# Fitting a nanobody to a HAD-IA family hydrolase

How can one binder suit a surface where acids, bases and oily side chains sit close together? This site on a HAD-IA family hydrolase from an unclassified Akkermansia combines charged helices with a largely nonpolar strand, so a side chain that attracts one neighbor may repel the next.

Target sequence: MTAFRQLYALFESGGLRSEEFISRGMEITNFQGSADEFSFRWCDIFAPIHPMHDFCAWMKERSVRLVLFSNTNPLHEEEIRKSAFYRFFDNVVYSYVVGEMKPGDGMYEYAVSGLKLDPAETLYVDDLAENILTGKVFGFRSYRFDPMRVEQNVEELKSIFGV

Starting nanobody: DVQLVESGGGLVQPGGSLRLSCAYSGSTSNIFYMDWYRQAPGKERELVAGIRVSRTNYADSTNYADSVKGRFTISRDSAKNTVYLQMNSLKPEDTAVYYCNAEDRRGGVINRYWGQGTQVTVSS

Every structure here is predicted, and every verdict on binding is computed from those models rather than measured. Numbering runs sequentially along each chain, with no antibody scheme. Each round alters the parent, the best design so far, and residues belong to the nanobody unless assigned to the target.

## Round 1

What follows from arginine in place of Tyr33, alanine in place of Glu103 and leucine in place of Arg112? Tyr33 in CDR1 and Glu103 in CDR3 both meet target Arg81, while Glu103 and Arg112 hydrogen-bond to target Tyr86.

The variant ranks lower. Arg33 pairs with target Glu77 and Leu112 rests on target Tyr86, but Ala103 holds nothing. The lost polar bonds may outweigh the gains.

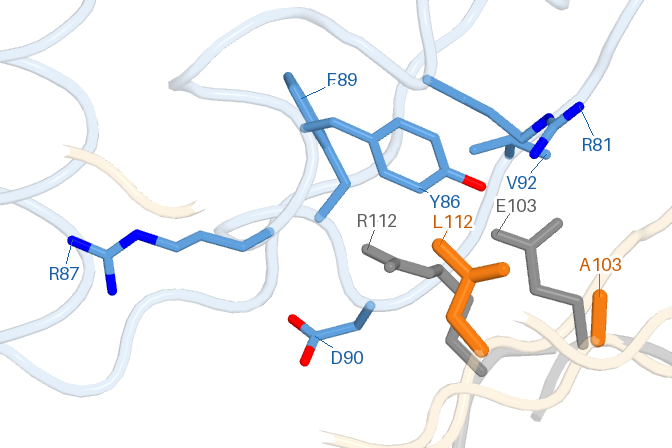
Leu112 and Ala103 near target Arg81, Tyr86 and Asp90, with old side chains gray, new ones orange and target residues blue. Dashes in these pictures mark polar contacts in a single prediction; the text follows the consensus of the predictions, so the two can differ.

## Round 2

How about arginine in place of Tyr33, phenylalanine in place of Asn111 and leucine in place of Arg112? Tyr33 leans on target Arg81, Asn111 hydrogen-bonds to target Asn91, and Arg112 bonds to the backbone of target Tyr86, Phe89 and Asp90.

This set is predicted to boost binding and becomes the parent. Phe111 covers target Leu115, and Leu112 nestles against target Tyr86, Phe89 and Val92, keeping the backbone bond to target Asp90. The contrast with round 1 suggests a benefit from burying Phe111, retaining Glu103, or both.

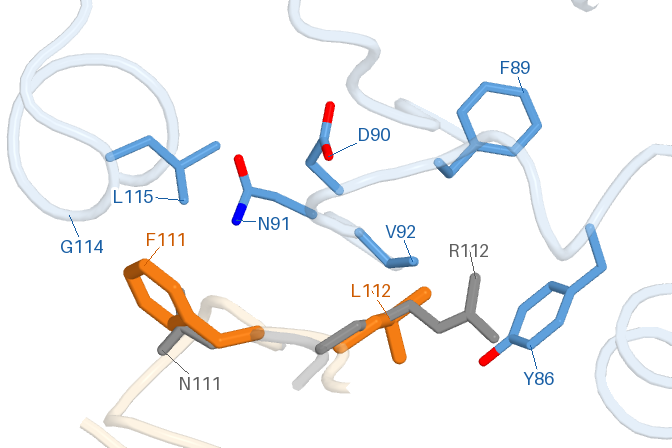
Leu112 and Phe111 beside target Tyr86, Phe89, Val92 and Leu115.

## Round 3

How does CDR3 respond to leucine in place of Gly108, valine in place of Ile110 and histidine in place of Phe111? Gly108 grazes target Val97 and Val98, Ile110 lies along target Val92 and Tyr94, and Phe111 covers target Leu115.

The design comes out far behind in the prediction, with no reliable placement. Reduced nonpolar contact around the strand is one possible cause.

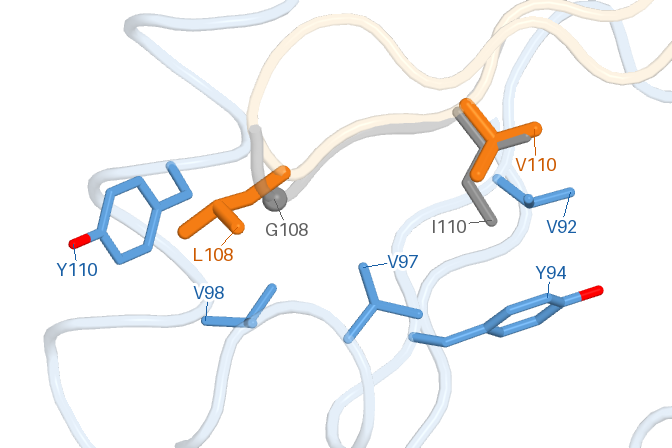
Val110 and Leu108 with target Val92, Tyr94 and Val98.

## Round 4

Neither Asp104 nor Gly107 steadily touches the target. What comes of phenylalanine in place of Asp104 and arginine in place of Gly107?

The pair is computed to be strongly unfavorable. Phe104 stays off the target, Arg107 only brushes target Tyr110, and salt bridges appear elsewhere, so the contacts do not explain the drop.

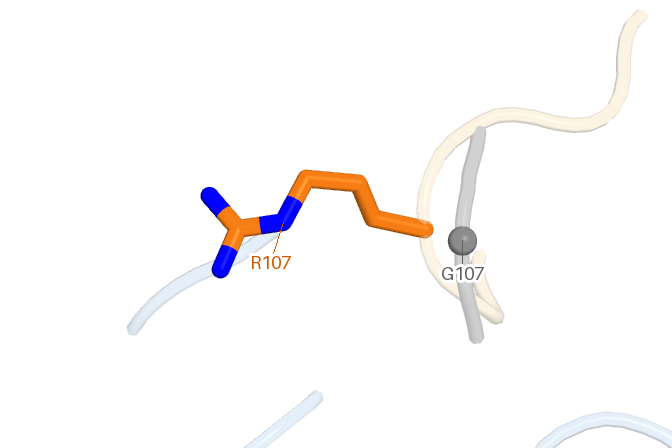
Arginine in place of Gly107, with no target residue near enough to draw.

## Round 5

What about phenylalanine in place of Tyr58, lysine in place of Arg105, leucine in place of Phe111 and phenylalanine in place of Leu112? Tyr58 in CDR2 has no steady partner, Arg105 bonds to target Glu77 and Tyr96, and the other two cover target Leu115 and Tyr86.

The variant ranks far lower, and its position is uncertain. Although each substitution looks conservative, lysine's shorter reach or the altered hydrophobic shapes may spoil the fit.

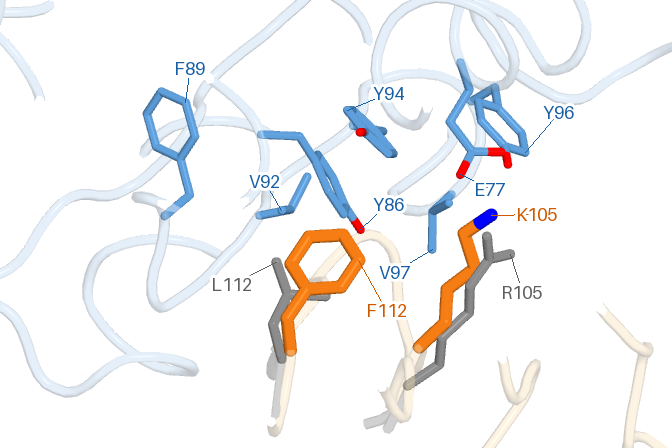
Phe112 and Lys105, laid onto the parent's pose, near target Glu77, Tyr86 and Tyr96.

## Round 6

What happens with arginine in place of Tyr58, aspartate in place of Glu103, tyrosine in place of Phe111 and methionine in place of Leu112? Tyr58 lacks a lasting contact, Glu103 and Leu112 meet target Tyr86, and Phe111 meets target Leu115.

Together they are predicted to diminish binding sharply. Asp103 pairs with target Arg81, and Tyr111 and Met112 keep most of the packing, but Arg105 lets go of target Glu77 and Tyr96. A similar loss is tolerated elsewhere in this series, so the cause remains unclear.

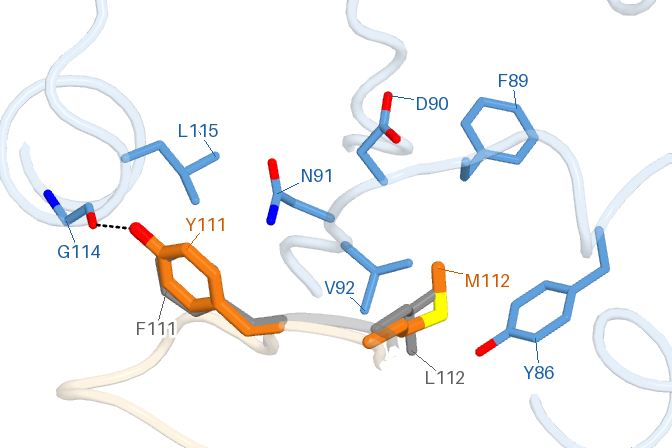
Met112 and Tyr111 against target Tyr86, Val92, Gly114 and Leu115.

## Round 7

Gly108 skims target Val97 and Val98, while Ile110 and Leu112 flank target Val92. Where do tyrosine in place of Gly108, lysine in place of Ile110 and glutamine in place of Leu112 lead?

The result ranks far lower, and no dependable complex emerges. Charged and polar side chains plausibly suit this oily stretch poorly, since burying them means stripping away water.

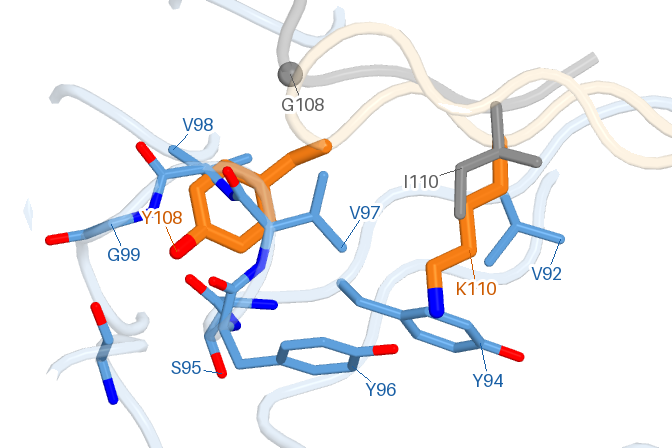
Tyr108 and Lys110, overlaid on the parent's pose, near target Val92, Tyr94 and Val98.

## Round 8

What is the effect of histidine in place of Arg33, phenylalanine in place of both Tyr58 and Leu112, and leucine in place of Glu103? Arg33 lies against target Arg81, Glu103 and Leu112 contact target Tyr86, and Tyr58 has no regular partner.

The combination is predicted to destabilize the complex severely, leaving its geometry unresolved. Losing the acid at 103 or crowding position 112 could contribute.

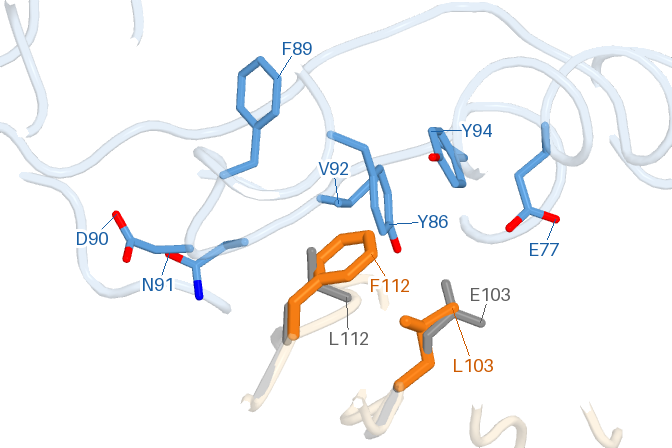
Phe112 and Leu103, set onto the parent's pose, near target Glu77, Tyr86 and Phe89.

## Round 9

Glu103 hydrogen-bonds to target Tyr86, and Gly108 scarcely reaches target Val98 and Tyr110. How do aspartate in place of Glu103 and histidine in place of Gly108 fare?

They come out about level in the prediction, so the parent stays. Asp103 forms a salt bridge with target Arg81, and His108 settles on target Val98 and Tyr110. Arg105 loses target Glu77 and Tyr96, perhaps cancelling those gains.

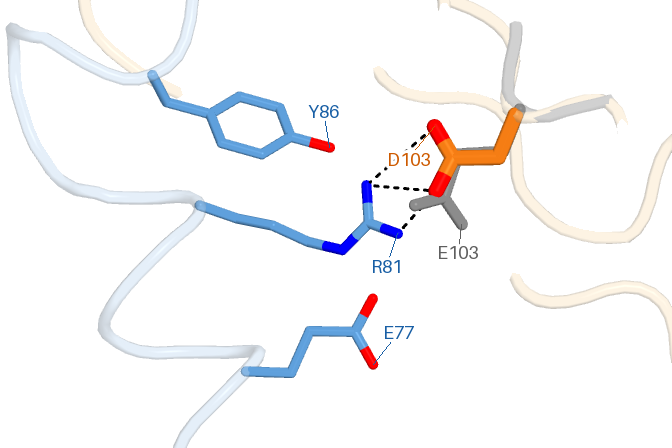
Aspartate in place of Glu103 among target Glu77, Arg81 and Tyr86.

## Round 10

What do arginine in place of Asp35 and valine in place of Ile110 bring? Asp35 in CDR1 pairs with target Arg81, and Ile110 presses on target Val92 and Tyr94.

Predicted binding is greatly diminished, with no trustworthy pose. The charge reversal probably repels target Arg81, though the smaller valine may also matter.

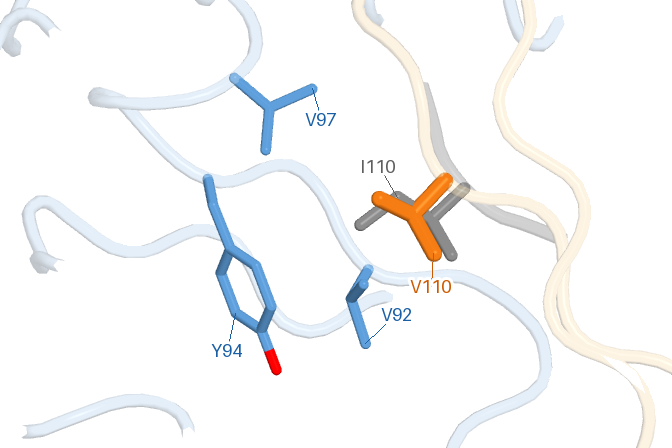
Valine in place of Ile110 beside target Val92, Tyr94 and Val97.

## Round 11

What if we put phenylalanine in place of Ile31, threonine in place of Val109, aspartate in place of Phe111 and arginine in place of Leu112? Ile31 makes no steady contact, Val109 and Phe111 share target Leu115, and Leu112 touches target Phe89 and Val92.

This design falls far behind in the prediction and cannot be placed with confidence. Turning so much of CDR3 polar likely undermines its hydrophobic packing.

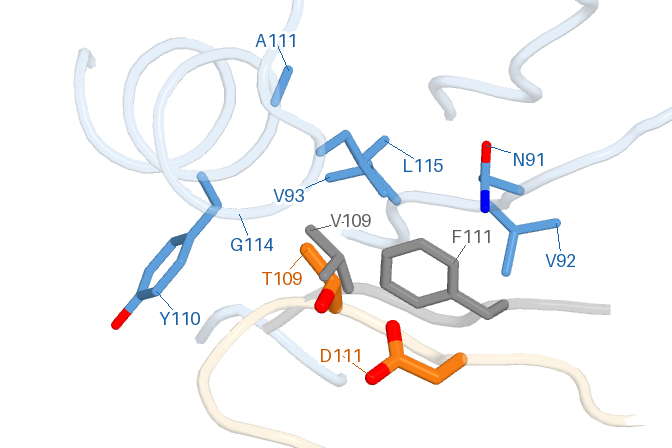
Thr109 and Asp111 with target Val93, Gly114 and Leu115.

## Round 12

How do aspartate in place of Glu103 and histidine in place of Gly108 behave alongside alanine in place of Arg106 and arginine in place of Gly107? Glu103 bonds to target Tyr86, Gly108 grazes target Tyr110, and the other two lack steady partners.

The set is computed to be favorable, and all four substitutions carry forward. Asp103 pairs with target Arg81, His108 rests on target Tyr110, and Arg107 hydrogen-bonds to the backbone of target Gly114. Unlike in round 9, Arg105 keeps its bonds. That comparison points to positions 106 and 107 jointly, although Arg107 accompanies a steep drop in round 4, so context seems to matter.

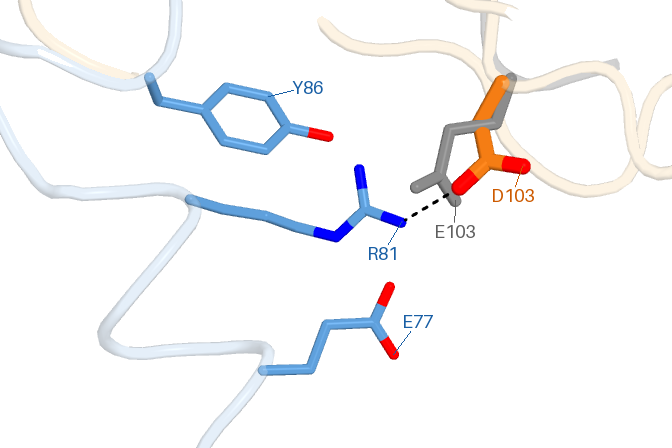
Aspartate in place of Glu103 near target Glu77, Arg81 and Tyr86.

## Round 13

Arg33 now pairs with target Glu78 and Asp103 with target Arg81, while Leu112 sits against target Tyr86. What results from lysine in place of Arg33, serine in place of Asp103 and isoleucine in place of Leu112?

The variant ranks far lower, without a credible docked arrangement. Serine cannot form a salt bridge, and isoleucine branches nearer the backbone; either could be costly.

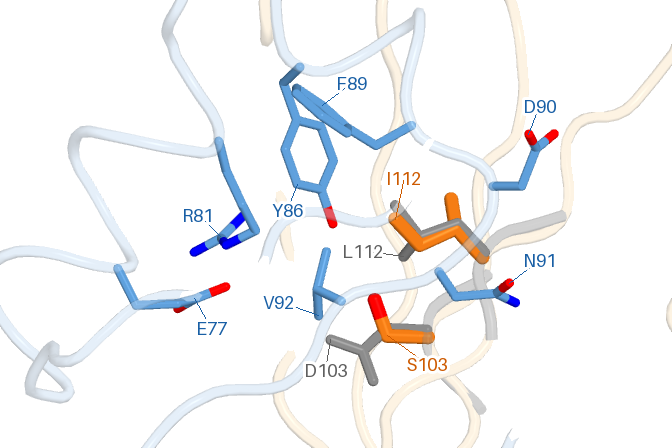
Ile112 and Ser103 with target Arg81, Tyr86 and Val92.

## Round 14

What of asparagine in place of Arg52, methionine in place of Phe111 and glycine in place of Leu112? Arg52 in CDR2 pairs with target Glu78, Phe111 covers target Leu115, and Leu112 meets target Tyr86, Phe89 and Val92.

These are computed to be highly unfavorable, and the pose is uncertain. Among the possible causes, glycine removes leucine's packing and may loosen the backbone.

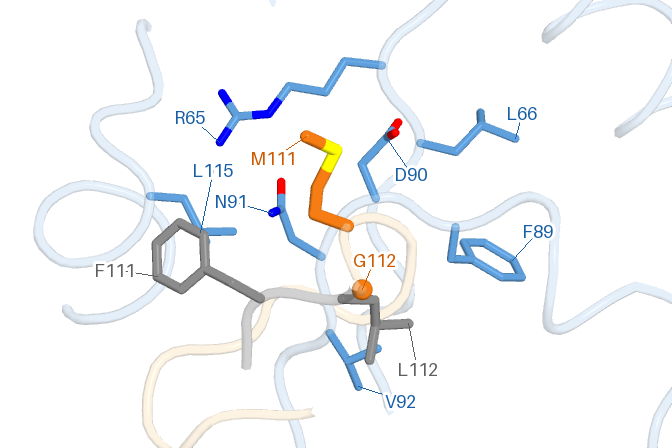
Met111 and Gly112, laid onto the parent's pose, near target Phe89, Val92 and Leu115.

## Round 15

Neither Ile31 in CDR1 nor Arg55 in CDR2 keeps hold of the target. What happens with leucine in place of Ile31 and serine in place of Arg55?

The pair comes out ahead in the prediction and joins the parent. Neither new residue makes steady contact, though framework Leu47 now meets target Lys82. The effect may be indirect, as the contacts offer no clear explanation.

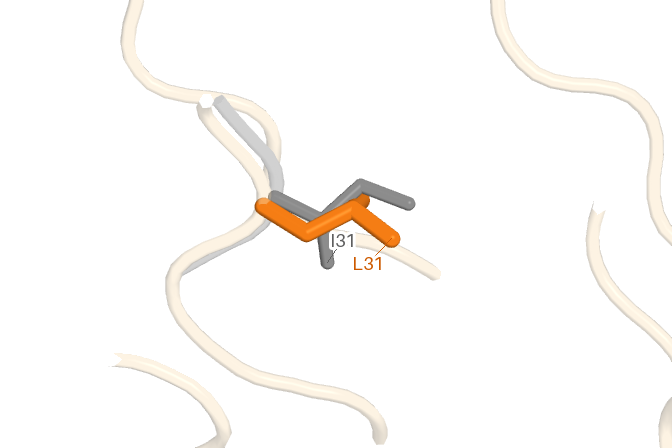
Leucine in place of Ile31, with no target residue close enough to show.

## Round 16

How do lysine in place of Arg107 and asparagine in place of Leu112 perform? Arg107 bonds to the backbone of target Gly114, and Leu112 lies among target Tyr86, Phe89 and Val92.

They are predicted to destabilize the complex greatly, and no firm placement results. A polar amide probably suits leucine's surroundings poorly, and lysine may miss the backbone bond.

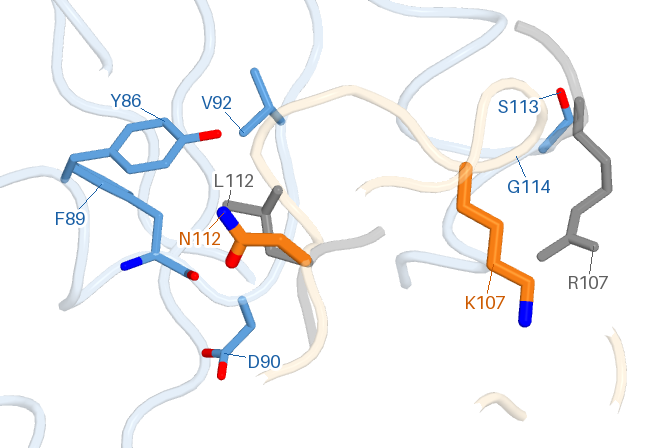
Asn112 and Lys107, overlaid on the parent's pose, near target Tyr86, Phe89 and Gly114.

## Round 17

Asp103 pairs with target Arg81, while Arg105 bonds to target Glu77 and Tyr96. What comes of glycine in place of Asp103 and lysine in place of Arg105?

The design ranks far lower. Gly103 has no steady contact, Lys105 merely rests on target Val97, and Arg33 switches from target Glu78 to Glu77. Disruption of the charge network is the likely cost.

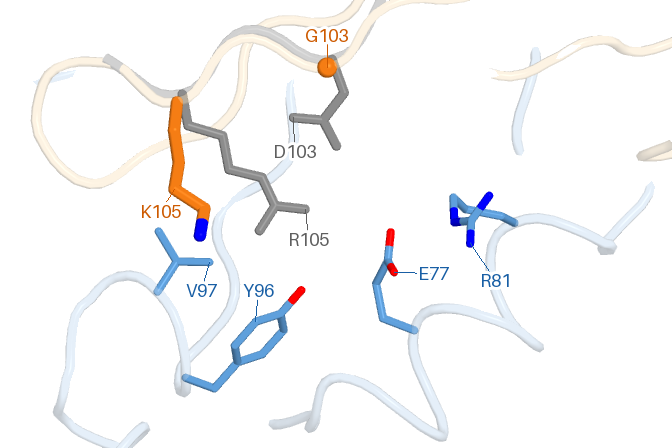
Lys105 and Gly103 with target Glu77, Arg81, Tyr96 and Val97.

## Round 18

What follows from phenylalanine in place of Asp103 and serine in place of Phe111? The old residues engage target Arg81 and Leu115, respectively.

The substitutions are predicted to diminish binding heavily, leaving no convincing pose. Giving up a salt bridge and a hydrophobic contact together may be responsible.

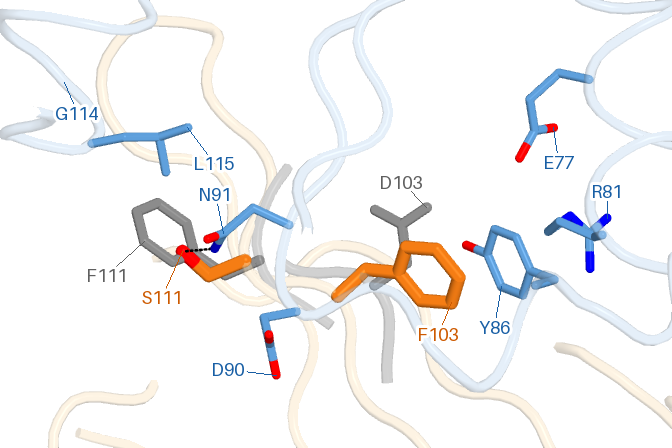
Phe103 and Ser111 with target Arg81, Tyr86 and Leu115.

## What this target wants

The best design comes from round 15, includes the substitutions of rounds 2 and 12, and ranks far higher than the start, with a confidently predicted interface.

Final sequence: DVQLVESGGGLVQPGGSLRLSCAYSGSTSNLFRMDWYRQAPGKERELVAGIRVSSTNYADSTNYADSVKGRFTISRDSAKNTVYLQMNSLKPEDTAVYYCNADDRARHVIFLYWGQGTQVTVSS

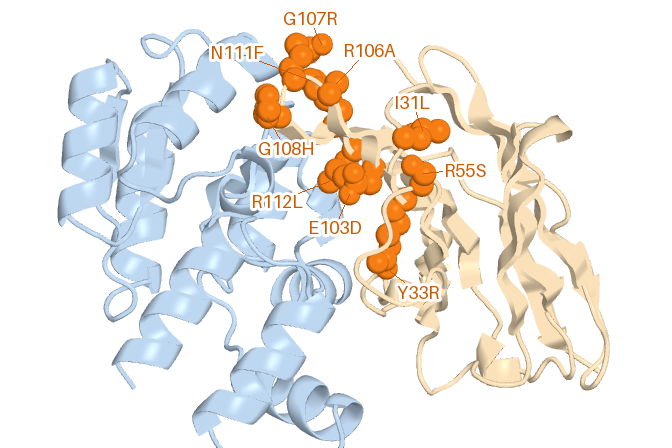
The whole final complex, with the target pale blue, the binder pale orange and side chains that differ from the start as orange spheres.

The predictions favor a hydrophobic CDR3 stretch whose backbone bonds to target Asp90 and Val92. Val109 and Phe111 cover target Leu115, Ile110 meets target Val92 and Tyr94, and Leu112 fits against target Tyr86 and Phe89. Nearby, Arg107 donates a hydrogen bond to target Gly114, and the His108 ring rests on target Tyr110.

They also favor complementary charges along the target's charged helix: acids at binder positions 35 and 103 for target Arg81, and arginines at 33 and 105 for target Glu78 and Glu77, respectively.

Designs rank lower when they make the hydrophobic stretch polar, reshape its side chains, remove either acid or put lysine at 105. Because the substitutions always come in groups, these predicted preferences are firmer as a pattern than at any single position.